# Editing a minibinder against a Xanthobacter DUF6968 protein

The target is a DUF6968 domain-containing protein from Xanthobacter.

Target sequence: MVILTHTLFIRGESGDTPVEIRLYQPEHLVEDIGESWGCRFEIDWPDETKSMVIHGVDALQALILSMMCVGVHLYVSEYHDDGVLYAPGREGGYGFPVTPNLRDLLVGRDKELF

Starting binder: SKLKKEIFRFLLDALQKLSKLIKEANEKKDYEAFYAAYGFHAAVFTSFQYSDPNNLKLVYDGKEYKFKNFEEMKKFINKIVDEIEKLVNQ

A model of the two together, with the target as the first chain:
Amino acid sequence: MVILTHTLFIRGESGDTPVEIRLYQPEHLVEDIGESWGCRFEIDWPDETKSMVIHGVDALQALILSMMCVGVHLYVSEYHDDGVLYAPGREGGYGFPVTPNLRDLLVGRDKELF
Amino acid sequence: SKLKKEIFRFLLDALQKLSKLIKEANEKKDYEAFYAAYGFHAAVFTSFQYSDPNNLKLVYDGKEYKFKNFEEMKKFINKIVDEIEKLVNQ
């Protein structure tokens, strides 16, 4: 179940291409010997949809870690490097955190929020 | 930097593959493969949170591994992922 949709854009000569980001409801994974949580996200890049499930010890951790992974994907992308990835109405930044070791990559409002 | 980006792209790809192996092992109810995949996913994610080009490390199964460069870290992670994949696919 999608719980959040966030759309970014890639600037292009023929117009801008949307990049939809979807976060899914964290799922409780019940195994015979233990429990874990998984949180799936998707990023609709122009050439491929990146889909990952991030695991955590509870729903909150799985969700937070998933959002950090989304942020890292955005900031290490070639679209970010080329300066063509943007969120409408923002002076930079995408609205997603990154892992602490990558905070130096943050731009715009992301530096203030995270 | 280009190297920092390459390191994190690699770690993200490793996490993605391990997540798929976790799911597959769970569906097969293969608990040995599940624990191997889940444990290493946790180790790689911890490395993902704390590594940088000048301090490449991974804590796995209670043991700390330090790598002198990215190629050594890649070889180690790929080796363990391949071993886990074999367990899942047996």

All structures and binding outcomes here are computed predictions, not measurements.

## Trial 1

Binder R9 hydrogen-bonds to the backbone of target V76, and binder Y38 rests against target S36 and H55. What follows from R to K at position 9 and Y to K at position 38?

Computed binding holds about level, so the starting design remains the parent, the best so far and the basis for further edits. K9 still touches V76, and K38 bonds to the target's E35 backbone, perhaps offsetting the lost ring.

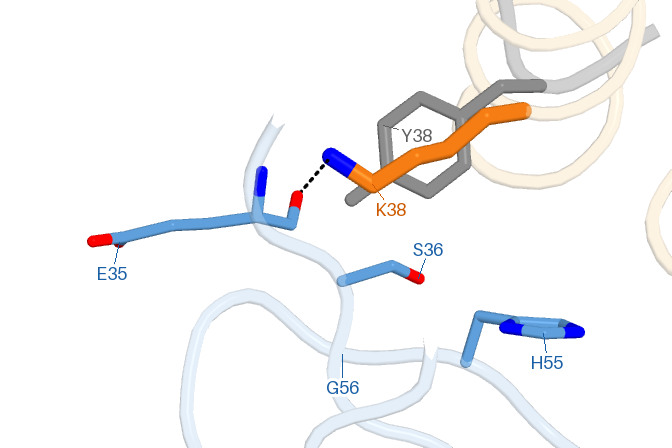
Y to K at position 38, with the old side chain gray, the new one orange, and target E35, S36, H55 and G56 blue. Throughout, dashed lines are the polar contacts of just the one model drawn; the text follows the consensus of the predictions, so the two can differ.

## Trial 2

Binder K4 touches target L102 and forms a salt bridge with D104, while binder S51 bonds through its backbone to target N101. What about K to R at position 4 with S to M at position 51?

Predicted affinity increases greatly, and this becomes the parent. Both positions keep their partners, so their contacts do not explain the gain. Elsewhere, binder L15 reaches target M52, and binder H41 bonds to the target's V53 backbone.

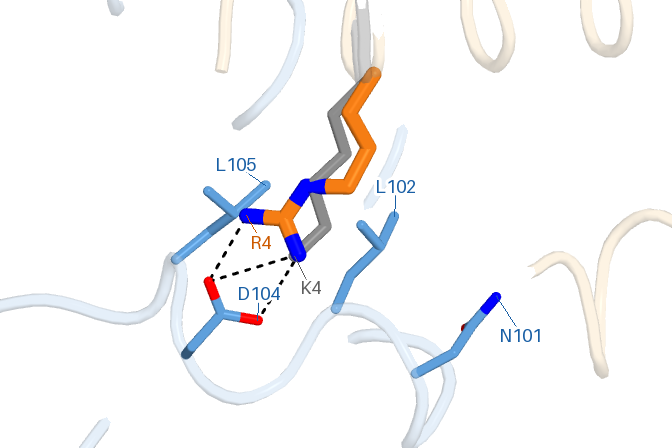
K to R at position 4, beside target N101, L102, D104 and L105.

## Trial 3

Binder Y38 now contacts target I33, S36 and H55, and the binder's M51 backbone bonds to target N101. How does Y to K at position 38 fare with M to N at position 51?

Computed binding goes down sharply, and the parent stays. K38 bonds only to the target's E35 backbone, while N51 keeps its bond. Since K38 is tolerated in trial 1, either methionine matters or this parent may depend more on tyrosine.

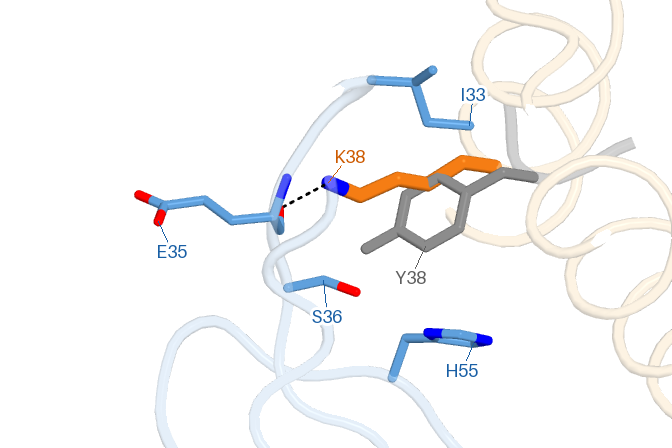
Y to K at position 38, near target I33, E35, S36 and H55.

## Trial 4

Binder R9 engages target V76 and D81, and binder Y38 hydrogen-bonds to target S36. What comes of R to L at position 9 and Y to T at position 38?

The variant is expected to be a much weaker binder and is dropped. L9 only grazes V76, and T38 has no lasting contact, probably because threonine is too short.

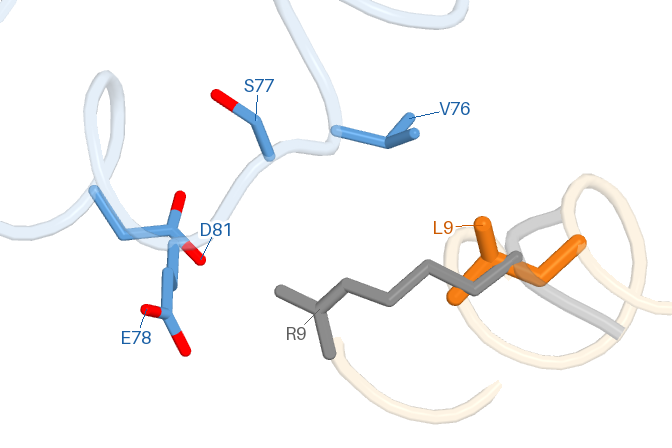
R to L at position 9, with target V76 and D81.

## Trial 5

Binder L12 lies against target V72 and H73, and binder D13 pairs with target K50. What happens with L to Q at position 12 and D to Y at position 13?

The pair is predicted to destabilize the complex considerably and is not kept. Q12 hydrogen-bonds to H73 but leaves V72, and Y13 finds no stable partner. Losing nonpolar packing and a salt bridge may both contribute.

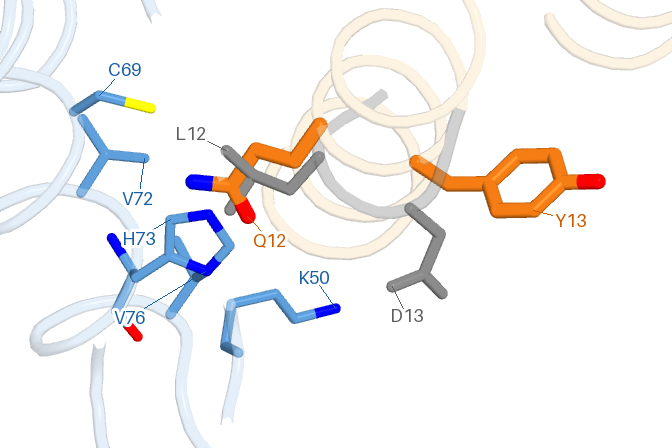
L to Q at position 12 and D to Y at position 13, near target K50, V72 and H73.

## Trial 6

Binder H41 touches target H55 and bonds to the V53 backbone, while binder Y50 brushes target N101. How do H to P at position 41 and Y to Q at position 50 compare?

Predicted affinity hardly moves, leaving the parent in place. Q50 remains peripheral and P41 loses the histidine's contacts, which suggests they are dispensable here. Proline usually strains helices, yet no net penalty appears.

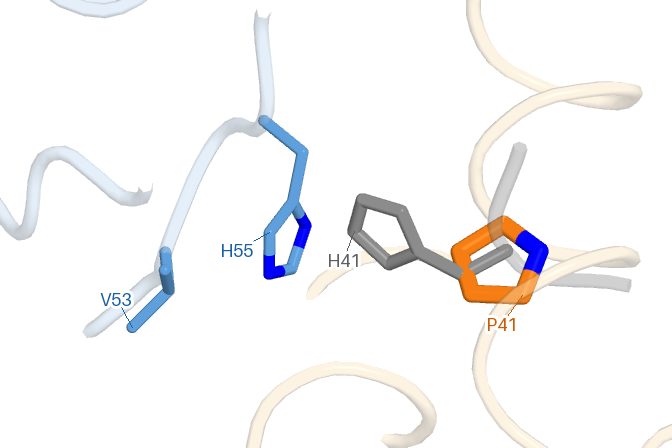
H to P at position 41, beside target V53 and H55.

## Trial 7

Binder K5 contacts target Y75, V76 and D81, and binder F48 sits against target V72 and T99. What do K to R at position 5 and F to M at position 48 do?

Computed binding is essentially unchanged, and the parent stands. R5 keeps a salt bridge to D81 and M48 still meets V72, so preserving charge and hydrophobicity seems sufficient.

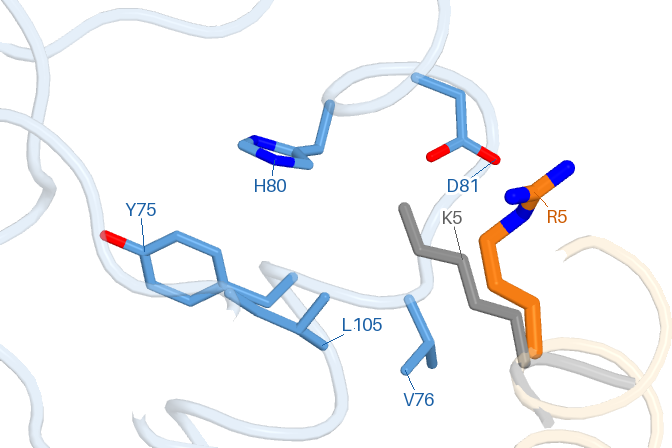
K to R at position 5, near target Y75, V76 and D81.

## Trial 8

Binder R4 pairs with target D104, and binder H41 meets target V53 and H55. Where do R to Y at position 4 and H to K at position 41 lead?

They are predicted to impair binding severely and are discarded. K41 retains both partners and adds a hydrogen bond to H55. Y4 bonds to the target's N101 backbone but cannot form the salt bridge, the likelier cost.

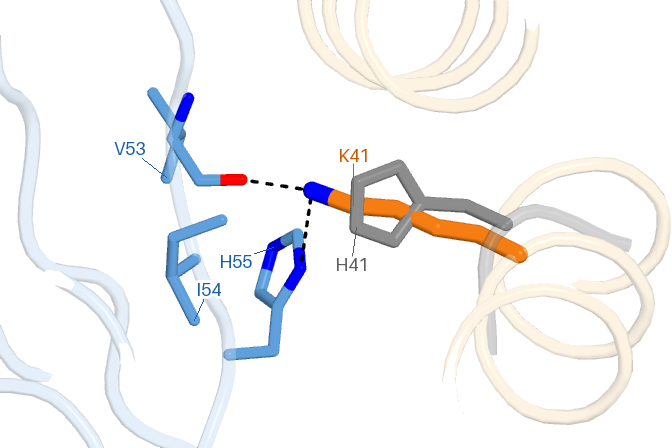
H to K at position 41, with target V53, I54 and H55.

## Trial 9

Binder R9 contacts target V76 and D81, while binder F45 covers target I54 and L65. What results from R to L at position 9 with F to S at position 45?

Computed binding goes up, making this the parent. The binder shifts: L9 settles against V76, S45 skims L65, and binder F8 and L12 reach target V72 and C69, respectively. This repacking may explain why L9 fares differently than in trial 4.

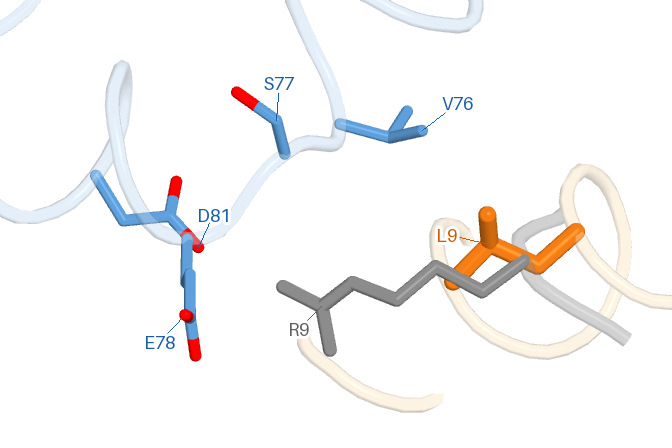
R to L at position 9, near target V76, S77, E78 and D81.

## Trial 10

Binder N26 touches target I33, and binder S45 scarcely reaches target L65. What is the effect of N to F at position 26 and S to M at position 45?

Together they are predicted to stabilize the complex, and both carry forward. F26 lies along the target strand at L29, V30 and E31, while M45 meets target I54 and L65. Both plausibly bury more nonpolar surface.

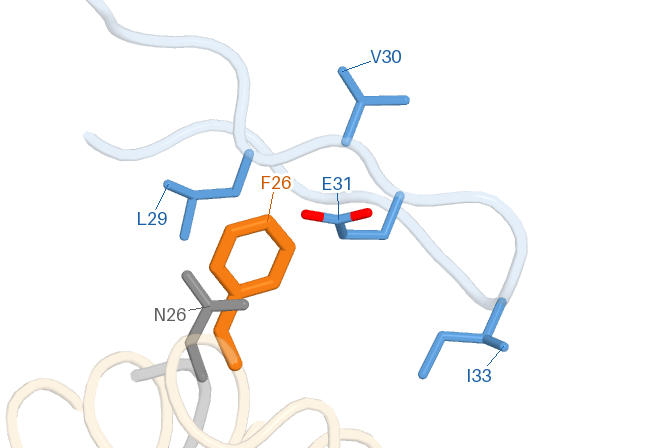
N to F at position 26, beside target L29, V30, E31 and I33.

## Trial 11

Binder L15 grazes target M52, and binder F48 nestles among target C69, V72 and T99. How does the design respond to L to H at position 15 and F to Y at position 48?

Predicted affinity decreases steeply, so the parent is retained. The binder cannot be placed reliably, leaving no contacts to interpret. Added polarity at either site could be responsible.

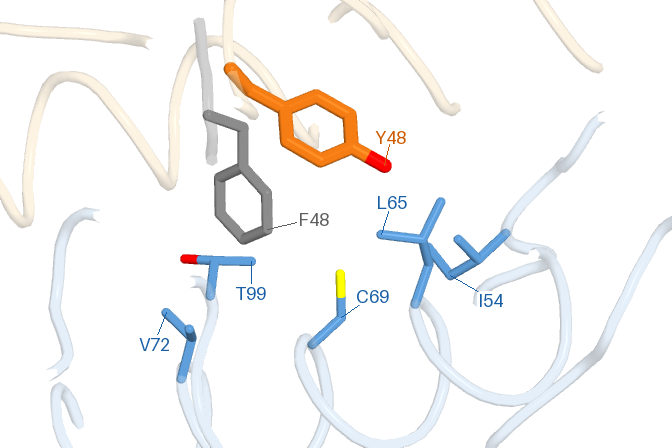
F to Y at position 48, with target C69, V72 and T99.

## Trial 12

Binder R4 touches target L102 and L105 and pairs with D104, while binder F34 leans on target E35. What about R to M at position 4 with F to R at position 34?

Computed binding goes down a long way, and neither edit survives. M4 keeps only L102, and R34 just brushes target E31. The missing salt bridge and ring packing are both plausible causes.

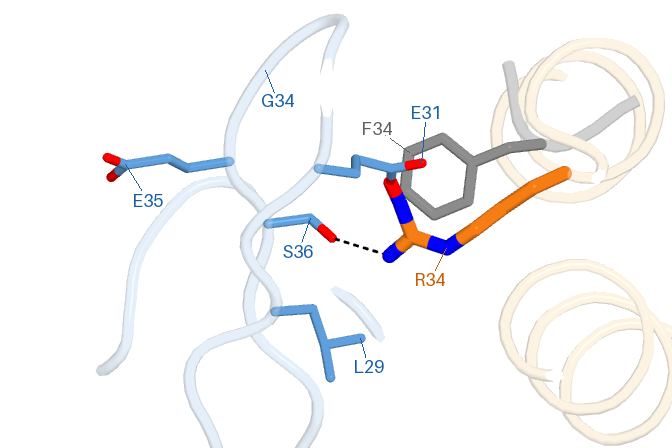
F to R at position 34, near target E31 and E35.

## Trial 13

With binder R4 still bridging to target D104 and binder Y50 against target P100, what follows from R to I at position 4 and Y to A at position 50?

A far weaker binder is expected, and the parent holds. I4 and A50 make only glancing contact with target L102 and N101, respectively. Removing the charge at position 4 again looks costly, though it is never tested alone.

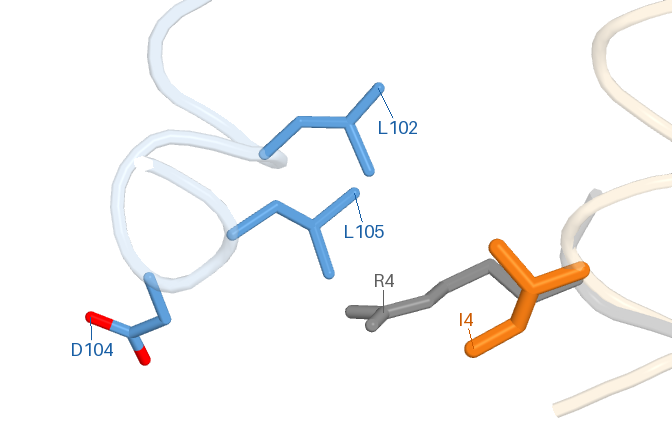
R to I at position 4, beside target L102, D104 and L105.

## Trial 14

Binder L15 sits at the edge of target M52, and binder F48 meets target C69, V72 and T99. What do L to K at position 15 and F to Q at position 48 bring?

They are predicted to impair binding heavily and are set aside. No trustworthy bound arrangement emerges. As in trial 11, polar replacements may suit these sites poorly.

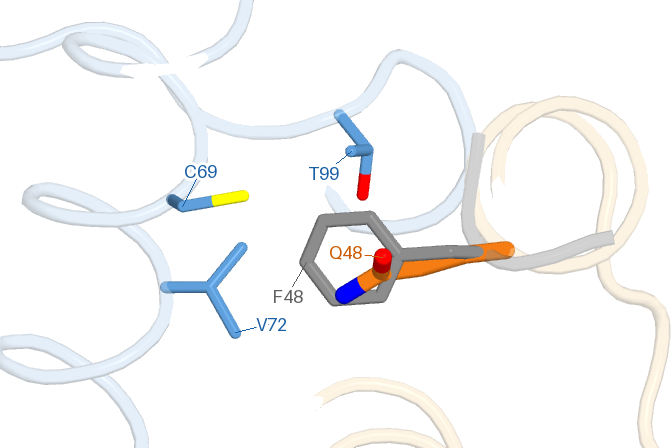
F to Q at position 48, near target C69, V72 and T99.

## Trial 15

Binder L12 fits among target M52, C69 and H73, and binder F34 touches target E35. How do L to F at position 12 and F to H at position 34 fare?

Predicted affinity decreases markedly, and the parent remains. F12 adds target V72, but H34 makes only faint contacts and binder L9 leaves target V76. The larger ring at position 12 may displace neighboring packing.

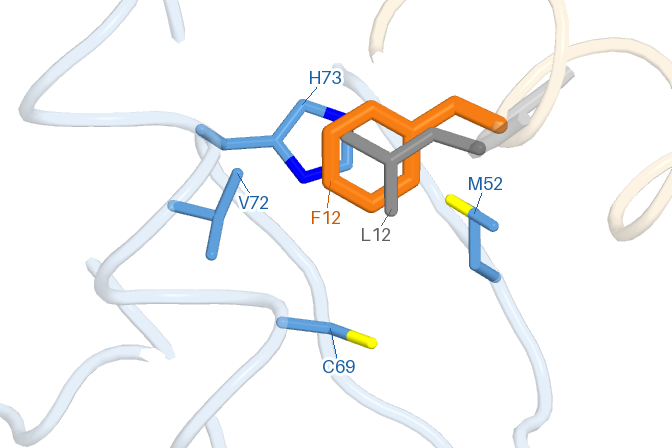
L to F at position 12, among target M52, C69, V72 and H73.

## Trial 16

Binder L12 contacts target M52, C69 and H73, while binder Y38 touches target S36 and H55 and bonds to the G56 backbone. What happens with L to Y at position 12 and Y to L at position 38?

This pair is predicted to destabilize the complex greatly and is dropped. Y12 trades target C69 for K50, and L38 keeps the packing but loses the hydrogen bond. Either change could account for the decline.

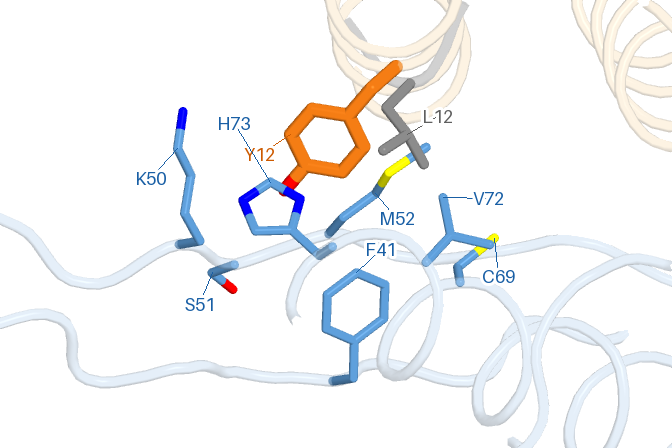
L to Y at position 12, with target K50, M52, C69 and H73.

## Trial 17

Binder Q16 engages target S51 and M52, and binder F48 covers target C69, V72 and T99. What comes of Q to H at position 16 and F to S at position 48?

Computed binding goes down sharply, leaving the parent unchanged. H16 reproduces the glutamine's contacts, whereas S48 retains only a backbone bond to target N101. Lost packing at position 48 is the likelier explanation.

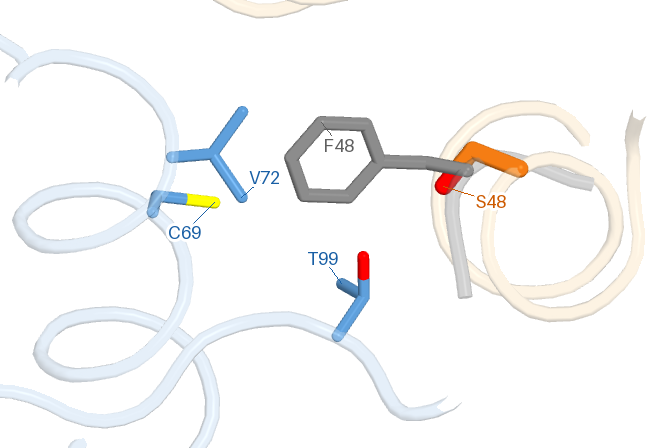
F to S at position 48, beside target C69, V72 and T99.

## Trial 18

Binder Y31 rests on target I33, and binder F48 on target C69, V72 and T99. Where do Y to E at position 31 and F to L at position 48 lead?

The variant is expected to be a stronger binder and becomes the parent. E31 still touches I33, and L48 keeps T99. Binder F8 and L12 now reach V72, and binder D13 pairs with target K50. A smaller, still hydrophobic residue at position 48 may let the first helix settle closer.

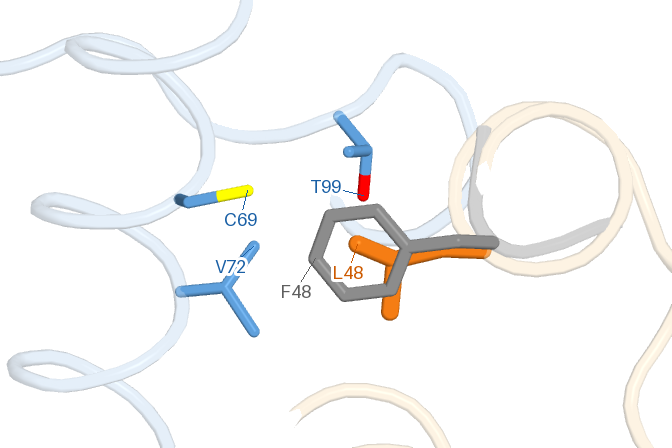
F to L at position 48, with target C69, V72 and T99.

## What this target wants from a binder

The design from trial 18 is the best overall, with predicted binding far above the start. It carries R4, L9, F26, E31, M45, L48 and M51.

Final binder: SKLRKEIFLFLLDALQKLSKLIKEAFEKKDEEAFYAAYGFHAAVMTSLQYMDPNNLKLVYDGKEYKFKNFEEMKKFINKIVDEIEKLVNQ

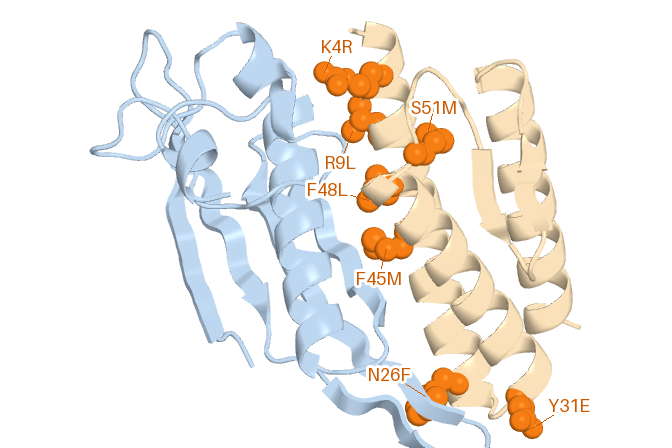
The final complex, with the target pale blue, the binder pale orange and side chains that differ from the start as orange spheres.

Because the edits come in pairs, preferences at single positions are inferences. On the binder's first helix, the predictions favor positive charges at positions 4 and 5, facing target D104 and D81, and aspartate at 13, facing target K50. They also favor nonpolar packing: phenylalanine at 8 and leucines at 9 and 12 against the target helix bearing V72 and V76, and phenylalanine at 26 on the strand around target V30.

On the second helix, they favor phenylalanine at 34 near target E35, a hydrogen-bonding tyrosine at 38 near target H55 and G56, and methionine at 45 against target I54 and L65. Position 48 suits a hydrophobic residue such as leucine, while the binder's backbone there and at 49 and 51 bonds to target N101.

The predictions argue against an uncharged residue at position 4, a polar or aromatic replacement for leucine at 12, and polar groups at 48, particularly alongside a polar residue at 15.